# Nanobody edits against a fungal CFEM domain-containing protein

Target, a CFEM domain-containing protein from Hypocreomycetidae: MHLTAAIVAFCAIAVSAQDLGGLPECAKPCFIDNFPKSGCSNPNDYSCLCQSKNYIEAVTGCVVQKCQGTDLLDARQWAAEKCKAAGHPI

Starting binder, a 115-residue nanobody (VHH), numbered sequentially: EVQLVESGGGLVQTGDSLRLSCAASGSISDALLVAWFRQAPGKQRELVARVLNDGIINYADFAKVRFTISRDTAKQTVYLQMSSLRPEDTAVYYCAVLKGIHFYWGQGTQVTVSS

Here is the predicted structure of the unmutated complex.
């Protein structure tokens, strides 16, 4: 006798959250949406991300489109600081 | 590497016009962005106007009516035509070029608008 209740397990796909604290809001989609171009497996691996020319160029092009004024410069500075800390200054 | 040299700044009166020039030492034809920024004493550097590589031009709100950015790709030069100048336009004006992933900046040209 098999007591099977068909319970549909609702598994929310856990999206790996990229840590973007301090980044201007206009730039956040640029980092998130272009992650697939990075060739990296971990969205918080800045050693990998900062060596991905495709990712850096895609993010840069996106940020210039979506950000202006101080946000553009702040996003650039944020990325420069992350990559410097990861040992791969851009 | 691109070196940028701004010129055309100076002391002017409220209501005057000025044309700023930015000469590049190398090609800026492949730049993702060419732009003018300004920095007033005690303030953060802010965008004035920019031209993207697709030809789209954006202006800061304070500049939309009074300022015009242009470029001459044959001369590797970027211009900012400023009209109806006001004391609050007083700042150091910087030319900037985004080439690849690197910003290149000039040393700036001072614009001072007396009341």
């Amino acid at each position: 006798m098999h007591l099977t209740a068909a319970i549909v397990a609702f598994c929310a796909i856990a999206v790996s959250a990229q840590d973007l604290g301090g980044l201007p809001e206009c730039a956040k989609p640029c980092f998130i949406d272009n992650f697939p171009k990075s060739g990296c497996s971990n969205p918080n691996d800045y050693s990998c991300l900062c060596q991905s020319k495709n990712y850096i160029e895609a993010v840069t092009g996106c940020v210039v489109q979506k950000c202006q004024g101080t946000d553009l410069l702040d996003a650039r500075q944020w990325a420069a600081e992350k990559c410097k800390a990861a040992g791969h200054p851009i | 590497e691109v070196q940028l040299v701004e010129s055309g700044g100076g002391l002017v009166q409220t209501g005057d016009s000025l044309r700023l020039s930015c000469a590049a030492s190398g090609s800026i034809s492949d730049a993702l962005l060419v732009a003018w920024f300004r920095q007033a004493p005690g303030k953060q550097r802010e965008l004035v106007a920019r031209v993207l590589n697709d030809g789209i031009i954006n202006y800061a709100d304070f500049a939309k009516v009074r300022f015009t950015i242009s470029r001459d790709t044959a001369k590797q030069t970027v211009y900012l035509q400023m009209s109806s100048l006001r004391p609050e336009d007083t700042a150091v004006y910087y030319c900037a070029v985004l080439k690849g992933i690197h910003f290149y900046w000039g040393q700036g040209t001072q614009v001072t608008v007396s009341s």

The site was mostly helical. On the target, one stretch presented Ile56, Glu57, Thr60, Gly61, Val64 and Gln65, a loop followed at Cys67 to Gly69, and another helix supplied Thr70, Leu72, Leu73, Asp74 and Arg76. The starting nanobody met the first stretch with its CDR loops and covered the target's Leu73 with framework residues Phe37, Arg45 and Trp105.

Structures and outcomes alike were computed predictions, with no assay behind them. Each step applied one or more edits to the current lead, the best design up to that point, and was compared with it.

## The CDR loops along the Thr60 helix

Step 1 introduced L32T, R50N, L98Y and I101Y, and the predicted verdict for binding was a large impairment. The binder's Leu32 and Leu98 had rested on the target's Thr60, its Arg50 had hydrogen-bonded to the target's backbone, and its Ile101 had lain against the target's Ile56, Glu57 and Ile90. The variant could not be placed reliably, and no single edit could be blamed.

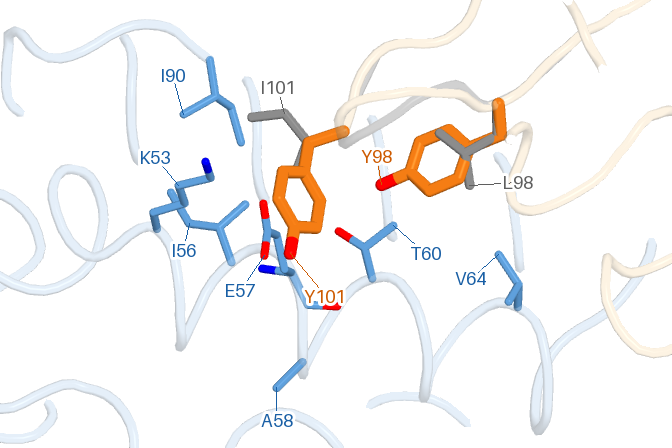
I101Y and L98Y laid onto the earlier pose near the target's Ile56, Glu57, Thr60 and Ile90, with old side chains gray, new ones orange and target residues blue. Only one of the repeated predictions is pictured each time, with dashes for its possible hydrogen bonds; a bond that most other predictions lack is treated as absent in the text.

In step 2, I101F probably left the binder holding the target less tightly. Besides its side-chain packing, Ile101 in CDR3 had made a backbone hydrogen bond to the target's Arg76. Phenylalanine kept the position hydrophobic but gave no dependable pose, suggesting that a broad, flat ring fitted poorly there.

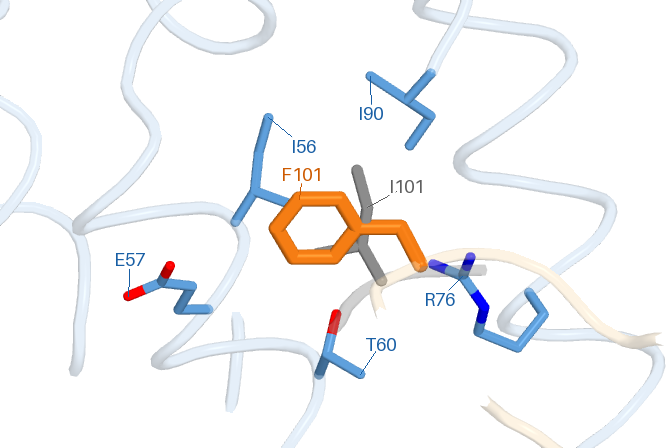
I101F with the target's Ile56, Glu57, Thr60, Arg76 and Ile90.

Step 3, L32T alone, was likely an improvement, and it became the current lead. Where leucine in CDR1 had packed against the target's Thr60, the smaller threonine only grazed Val64. The gains lay elsewhere: the binder's Leu47 formed a backbone-to-backbone hydrogen bond with the target's Gly69, and its Arg50 and Leu52 both reached the target's Gln65. Trimming this side chain may have let the nanobody settle more closely.

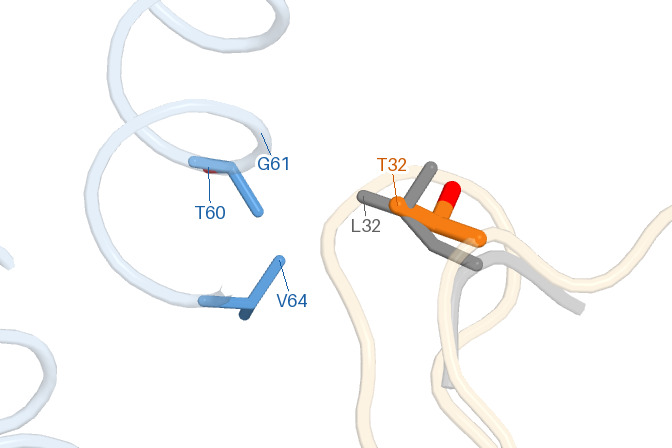
L32T beside the target's Thr60, Gly61 and Val64.

## The Val64 patch and the CDR3 flanks

The L52V variant of step 4 was built from that lead and was predicted to be much the weaker binder. Leu52 in CDR2 had covered the target's Val64 and Gln65, whereas the valine variant had no trustworthy pose. In this background, the shorter side chain may have left the patch too loosely covered.

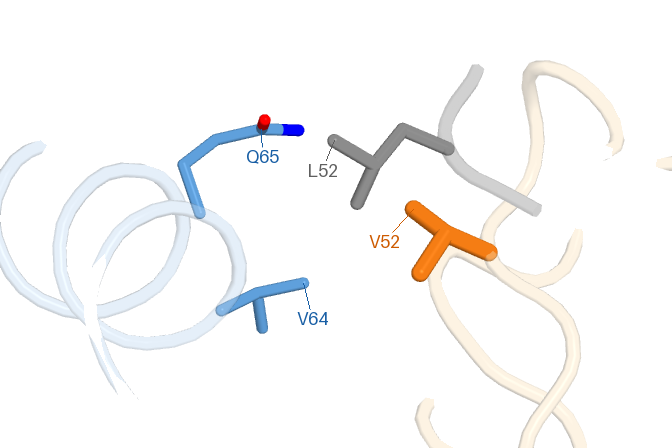
L52V next to the target's Val64 and Gln65.

Computed affinity following L33H, in step 5, turned out far lower. Leu33 in CDR1 had made a nonpolar contact with the target's Val64, and with histidine the complex could not be modelled with confidence. A polar ring was plausibly a poor partner for valine's methyl groups.

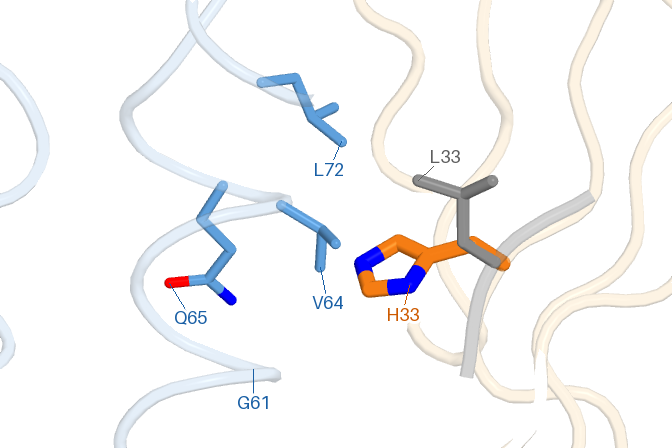
L33H laid onto the earlier pose, near the target's Gly61, Val64, Gln65 and Leu72.

When G100L was introduced in step 6, the modelled verdict was a severe impairment. Gly100 in CDR3 had only brushed the target's Thr60, and the leucine variant found no reliable placement. A branched, greasy side chain may have been ill suited to a spot beside the target's charged Glu57.

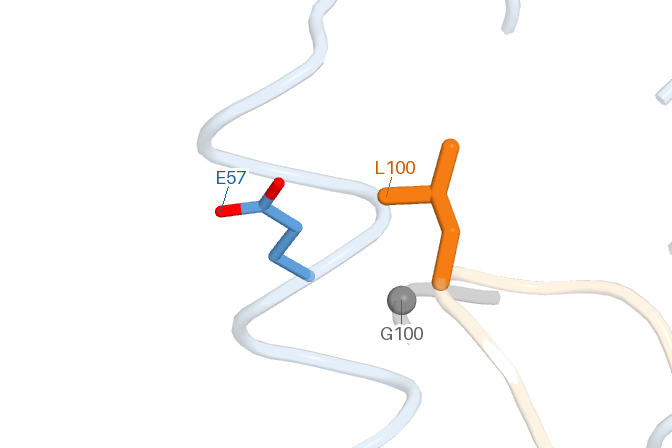
G100L and the target's Glu57.

In step 7, F103V probably left the binder attached far less tightly. Phe103 in CDR3 had spanned the target's Leu72, Leu73 and the long side chain of Arg76. No credible pose emerged with valine, which was presumably too short to cover that surface.

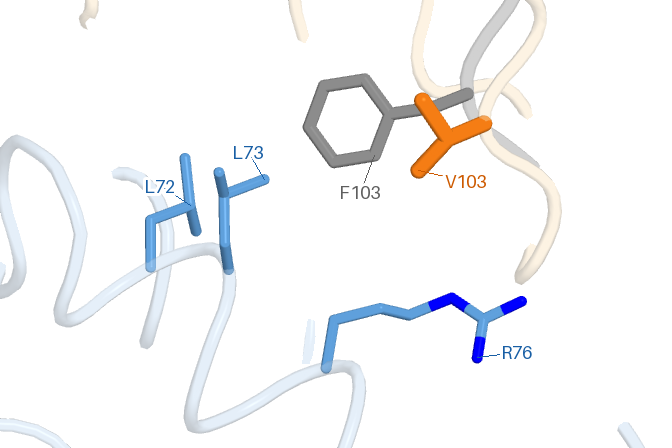
F103V facing the target's Leu72, Leu73 and Arg76.

Step 8, R50N alone, was likely a major setback. Arg50 in CDR2 had hydrogen-bonded to the target's backbone at Val64, Gln65 and Cys67, and the asparagine variant lacked a convincing pose. Carbonyls at the end of a helix are often free to accept hydrogen bonds, and arginine offers them a positive charge on a long tether. Asparagine probably had too little reach.

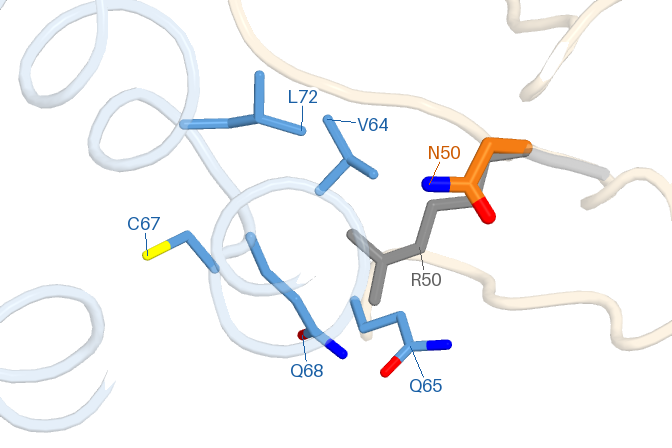
R50N laid onto the earlier pose, with the target's Val64, Gln65, Cys67, Gln68 and Leu72.

## CDR3 and the Glu57 end of the site

The step 9 variant added R50T, G100E, I101R and F103Q to the current lead, and was predicted to be by far the weaker binder. It sat in a different pose. The binder's Thr50 lay on the target's Leu72 in place of arginine's backbone bonds, and its Glu100 found no lasting partner. Its Arg101 moved to the target's Gln77 and Glu81, while its Gln103 touched the target's Leu73 and hydrogen-bonded to Asp74. The new contacts apparently did not make up for the old arrangement.

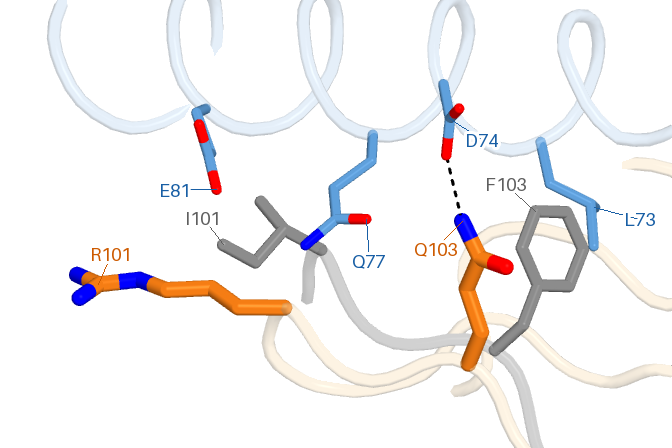
I101R and F103Q with the old binder laid onto the new pose, near the target's Leu73, Asp74, Gln77 and Glu81.

Predicted affinity following G100R, in step 10, turned out higher, and the edit was carried forward. Glycine had offered almost no contact, whereas arginine formed a salt bridge with the target's Glu57. Set beside G100L, this suggested that the position had room for a side chain if its chemistry matched the neighboring acid.

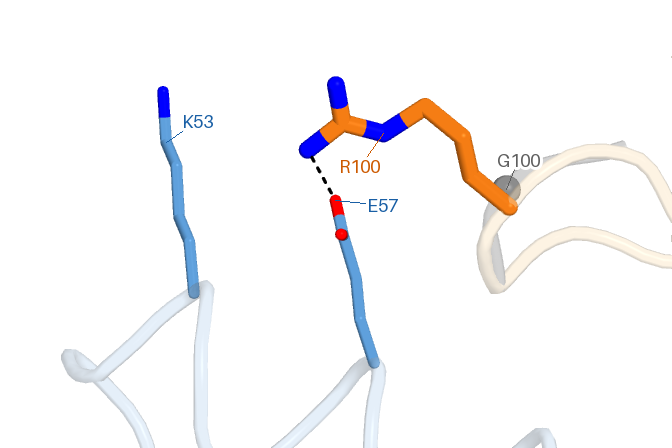
G100R with the target's Lys53 and Glu57.

With L33K, N58I, L98W and H102F introduced in step 11, the computed verdict was a large impairment. The binder's Asn58 and His102 had made no persistent contact, but its Leu33 had packed on the target's Val64, and its Leu98 on Thr60 and Val64. No reliable pose remained. A charge or a bulky ring on that patch could have been responsible, though the edits were not separated.

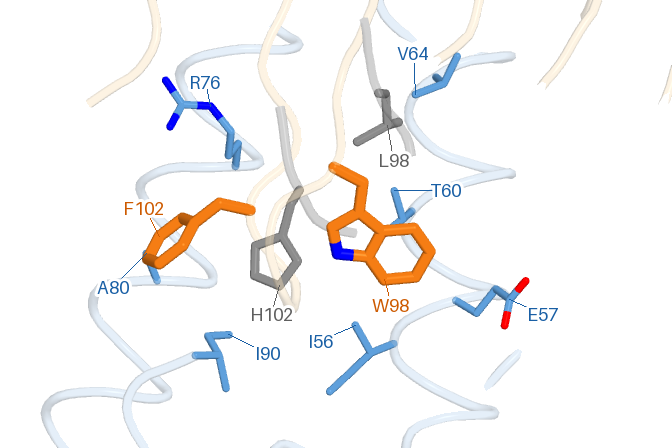
L98W and H102F near the target's Ile56, Glu57, Thr60, Val64 and Arg76.

In step 12, I101T probably left the binder gripping the target much less tightly. Like isoleucine, threonine touched the target's Ile56 and Glu57 and kept the backbone bond to Arg76. Farther away, the binder's Gln44 lost a hydrogen bond to the target's Asp74, and its Glu46 came off the target's Gly69. A smaller, more polar residue may have seated CDR3 less firmly, with effects reaching the framework.

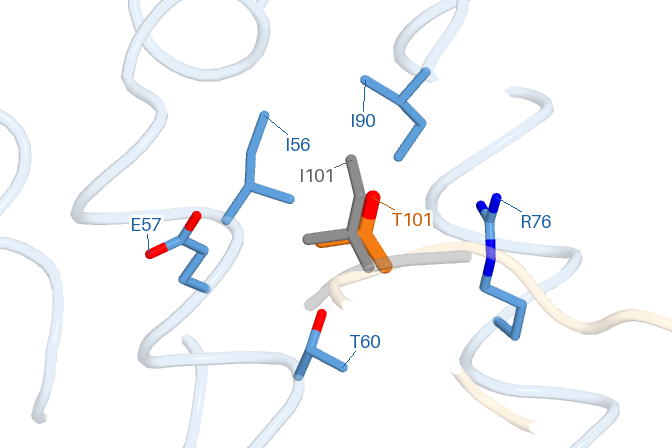
I101T among the target's Ile56, Glu57, Thr60, Arg76 and Ile90.

## The rim of the interface and the framework contacts

Step 13, Y59W, was likely a serious setback. Neither tyrosine nor tryptophan at this CDR2 position contacted the target consistently. The binder's Thr32 pressed closer to the target's Val64, but its Gln44 lost the target's Thr70 and Asp74, and its Glu46 lost Gly69. The effect seemed indirect, and the contacts did not show how it arose.

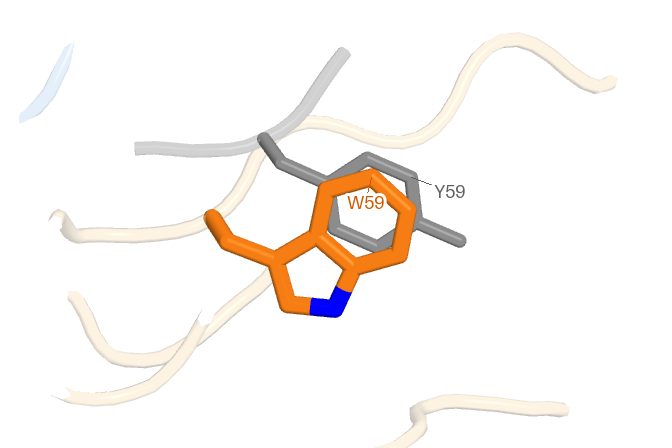
Y59W, with no target residue near enough to be drawn.

The step 14 variant, made from the current lead with T32D, R100K, I101L and F103L, was modelled as much the weaker binder. The edits altered the binder's light touch on the target's Val64, its salt bridge to Glu57, and its packing on Ile56, Leu72 and Arg76. Although the CDR3 swaps all preserved charge or hydrophobicity, the variant had no dependable pose, and the cause could not be narrowed down.

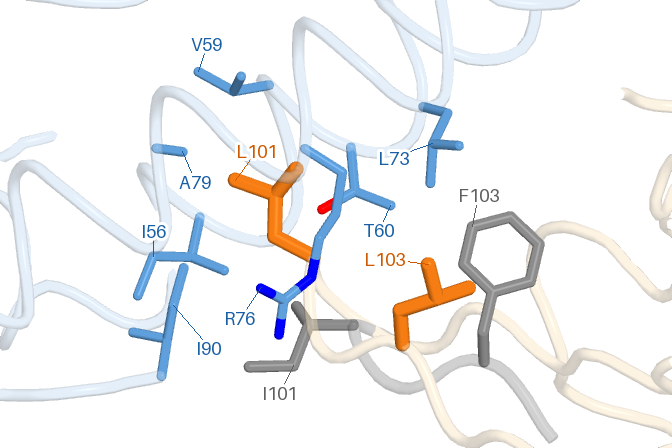
I101L and F103L near the target's Ile56, Thr60, Leu73, Arg76 and Ile90.

Expected affinity following T32W, in step 15, turned out far lower. Threonine had scarcely reached the target's Val64, while tryptophan lay on Thr60 and Gly61, and the binder's Ile101 regained the target's Ile90. However, the binder's Gln44 let go of the target's Thr70 and Asp74, and its Arg45 came off Leu73. Together with step 3, this suggested that bulk at position 32 bought local packing at the expense of the fit elsewhere.

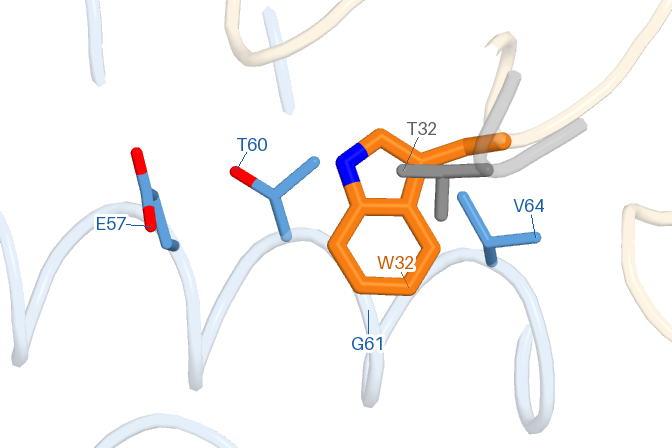
T32W beside the target's Glu57, Thr60, Gly61 and Val64.

## CDR2 at the Gln65 helix end, and the CDR3 packing

When N58K was introduced in step 16, the predicted verdict was an improvement, making this variant the current lead. Asn58 in CDR2 had had no regular partner, but the longer lysine hydrogen-bonded to the backbone of the target's Gln65. The binder's Arg50 gave up that same backbone and bonded to the target's Gln68 instead. Sharing the helix end between positive side chains may have satisfied it more fully.

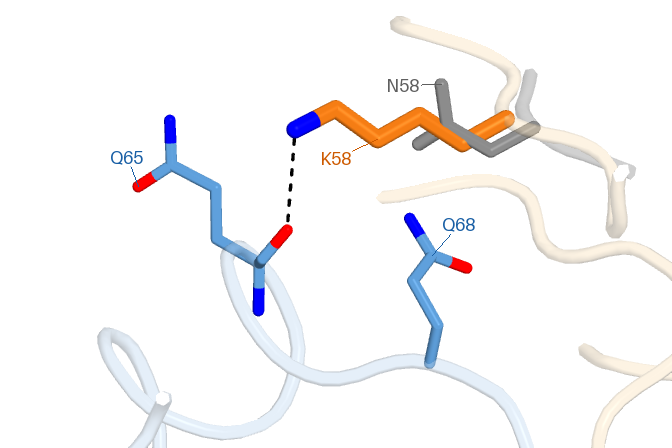
N58K with the target's Gln65 and Gln68.

In step 17, R50E probably left the binder holding on far less tightly. Arginine's hydrogen bonds to the target's Gln68 and to the backbone of Val64 and Cys67 gave way to glancing contact with Val64 and Leu72. The binder's Gln44, Glu46 and Leu52 also lost contacts. A carboxylate cannot donate hydrogen bonds to carbonyls, which supported the reading that position 50 needed a long donor.

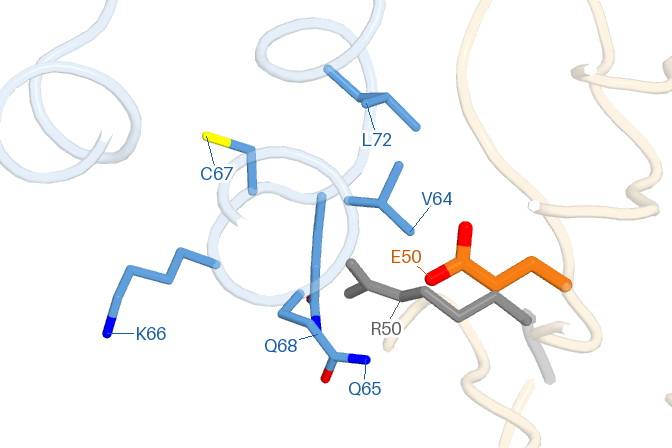
R50E near the target's Val64, Gln65, Cys67, Gln68 and Leu72.

Step 18 combined L52V, N53K, L98I and F103M, and was likely an improvement, so all of them were kept. The binder's Val52 still covered the target's Val64 and Gln65, and its Lys53, like the asparagine before it, made no sustained contact. Position 98 kept the target's Thr60 and exchanged Val64 for Arg76, while position 103 kept Arg76 and exchanged Leu72 for Leu73.

No edit could be credited individually. L52V had fared very badly alone in step 4, so its effect seemed to depend on the surrounding sequence. Methionine, unlike the valine tried at position 103, was long enough to suggest that reach mattered there more than an aromatic ring.

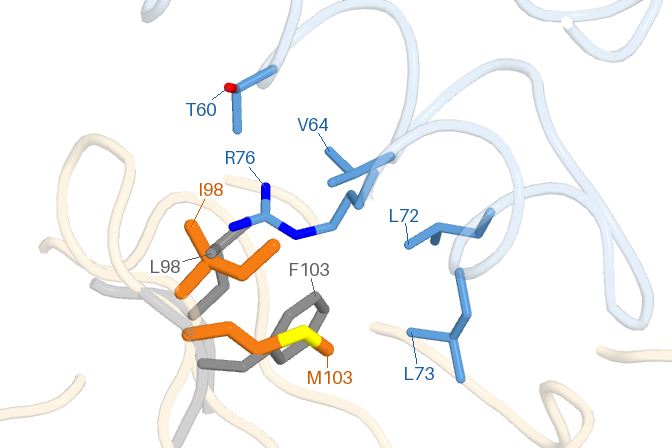
L98I and F103M against the target's Thr60, Val64, Leu72, Leu73 and Arg76.

The I101L variant of step 19 was built from the new lead and was predicted to be much the weaker binder. Leucine retained the packing on the target's Ile56 and Glu57 and the backbone bond to Arg76. Yet the binder's Arg100 lost its salt bridge to the target's Glu57, and its Arg50 lost the bond to Gln68. The isomers differ only in where they branch, so isoleucine's exact shape may have positioned the loop.

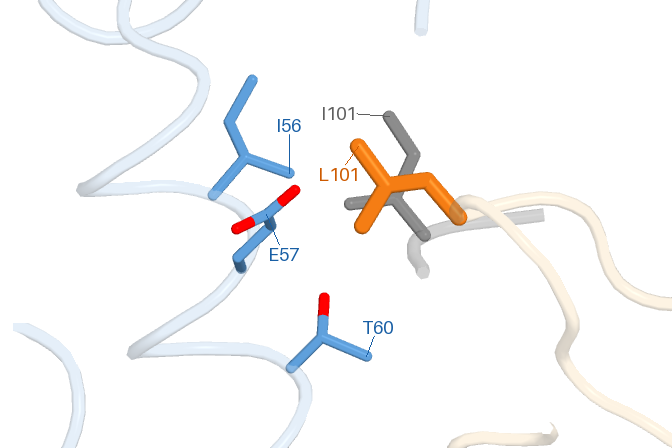
I101L with the target's Ile56, Glu57 and Thr60.

## The whole interface

The best design overall came from step 18 and carried L32T, L52V, N53K, N58K, L98I, G100R and F103M. It had a confidently modelled interface and was predicted to bind far better than the starting nanobody.

Final sequence: EVQLVESGGGLVQTGDSLRLSCAASGSISDATLVAWFRQAPGKQRELVARVVKDGIIKYADFAKVRFTISRDTAKQTVYLQMSSLRPEDTAVYYCAVIKRIHMYWGQGTQVTVSS

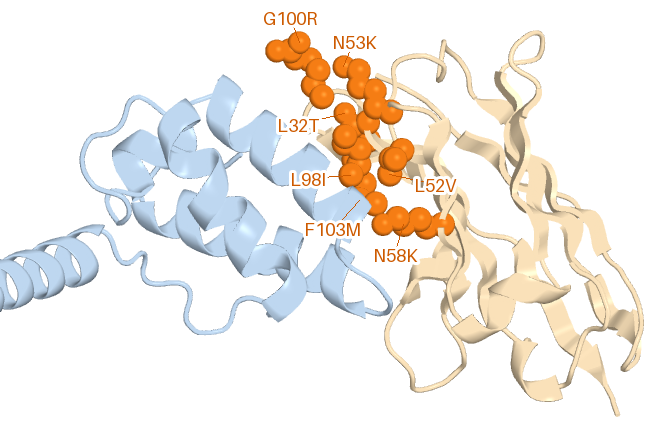
The whole final complex, with the target pale blue, the binder pale orange and side chains that differ from the start as orange spheres.

For this target, the predictions favored a nonpolar center with positive side chains on either side. At the helix end from the target's Val64 to Gln68, they preferred long hydrogen-bond donors, supplied by the binder's Arg50 and Lys58. At the target's Glu57, they preferred the salt bridge from the binder's Arg100.

In between, the favored side chains were hydrophobic and closely fitted. The binder's Leu33 and Val52 covered the target's Val64, and its Ile98 met Thr60 and Arg76. Position 101 did best as isoleucine against the target's Ile56 and Glu57, and position 103 as a long nonpolar residue over Leu73 and Arg76. The framework completed the interface, with the binder's Phe37, Arg45 and Trp105 on the target's Leu73, its Gln44 on Thr70 and its Leu47 backbone bonded to Gly69.

In the binder, the predictions argued against bulk at position 32, histidine at 33, short or acidic residues at 50, tryptophan at 59, leucine at 100, valine at 103, and every replacement tried for Ile101, even its isomer.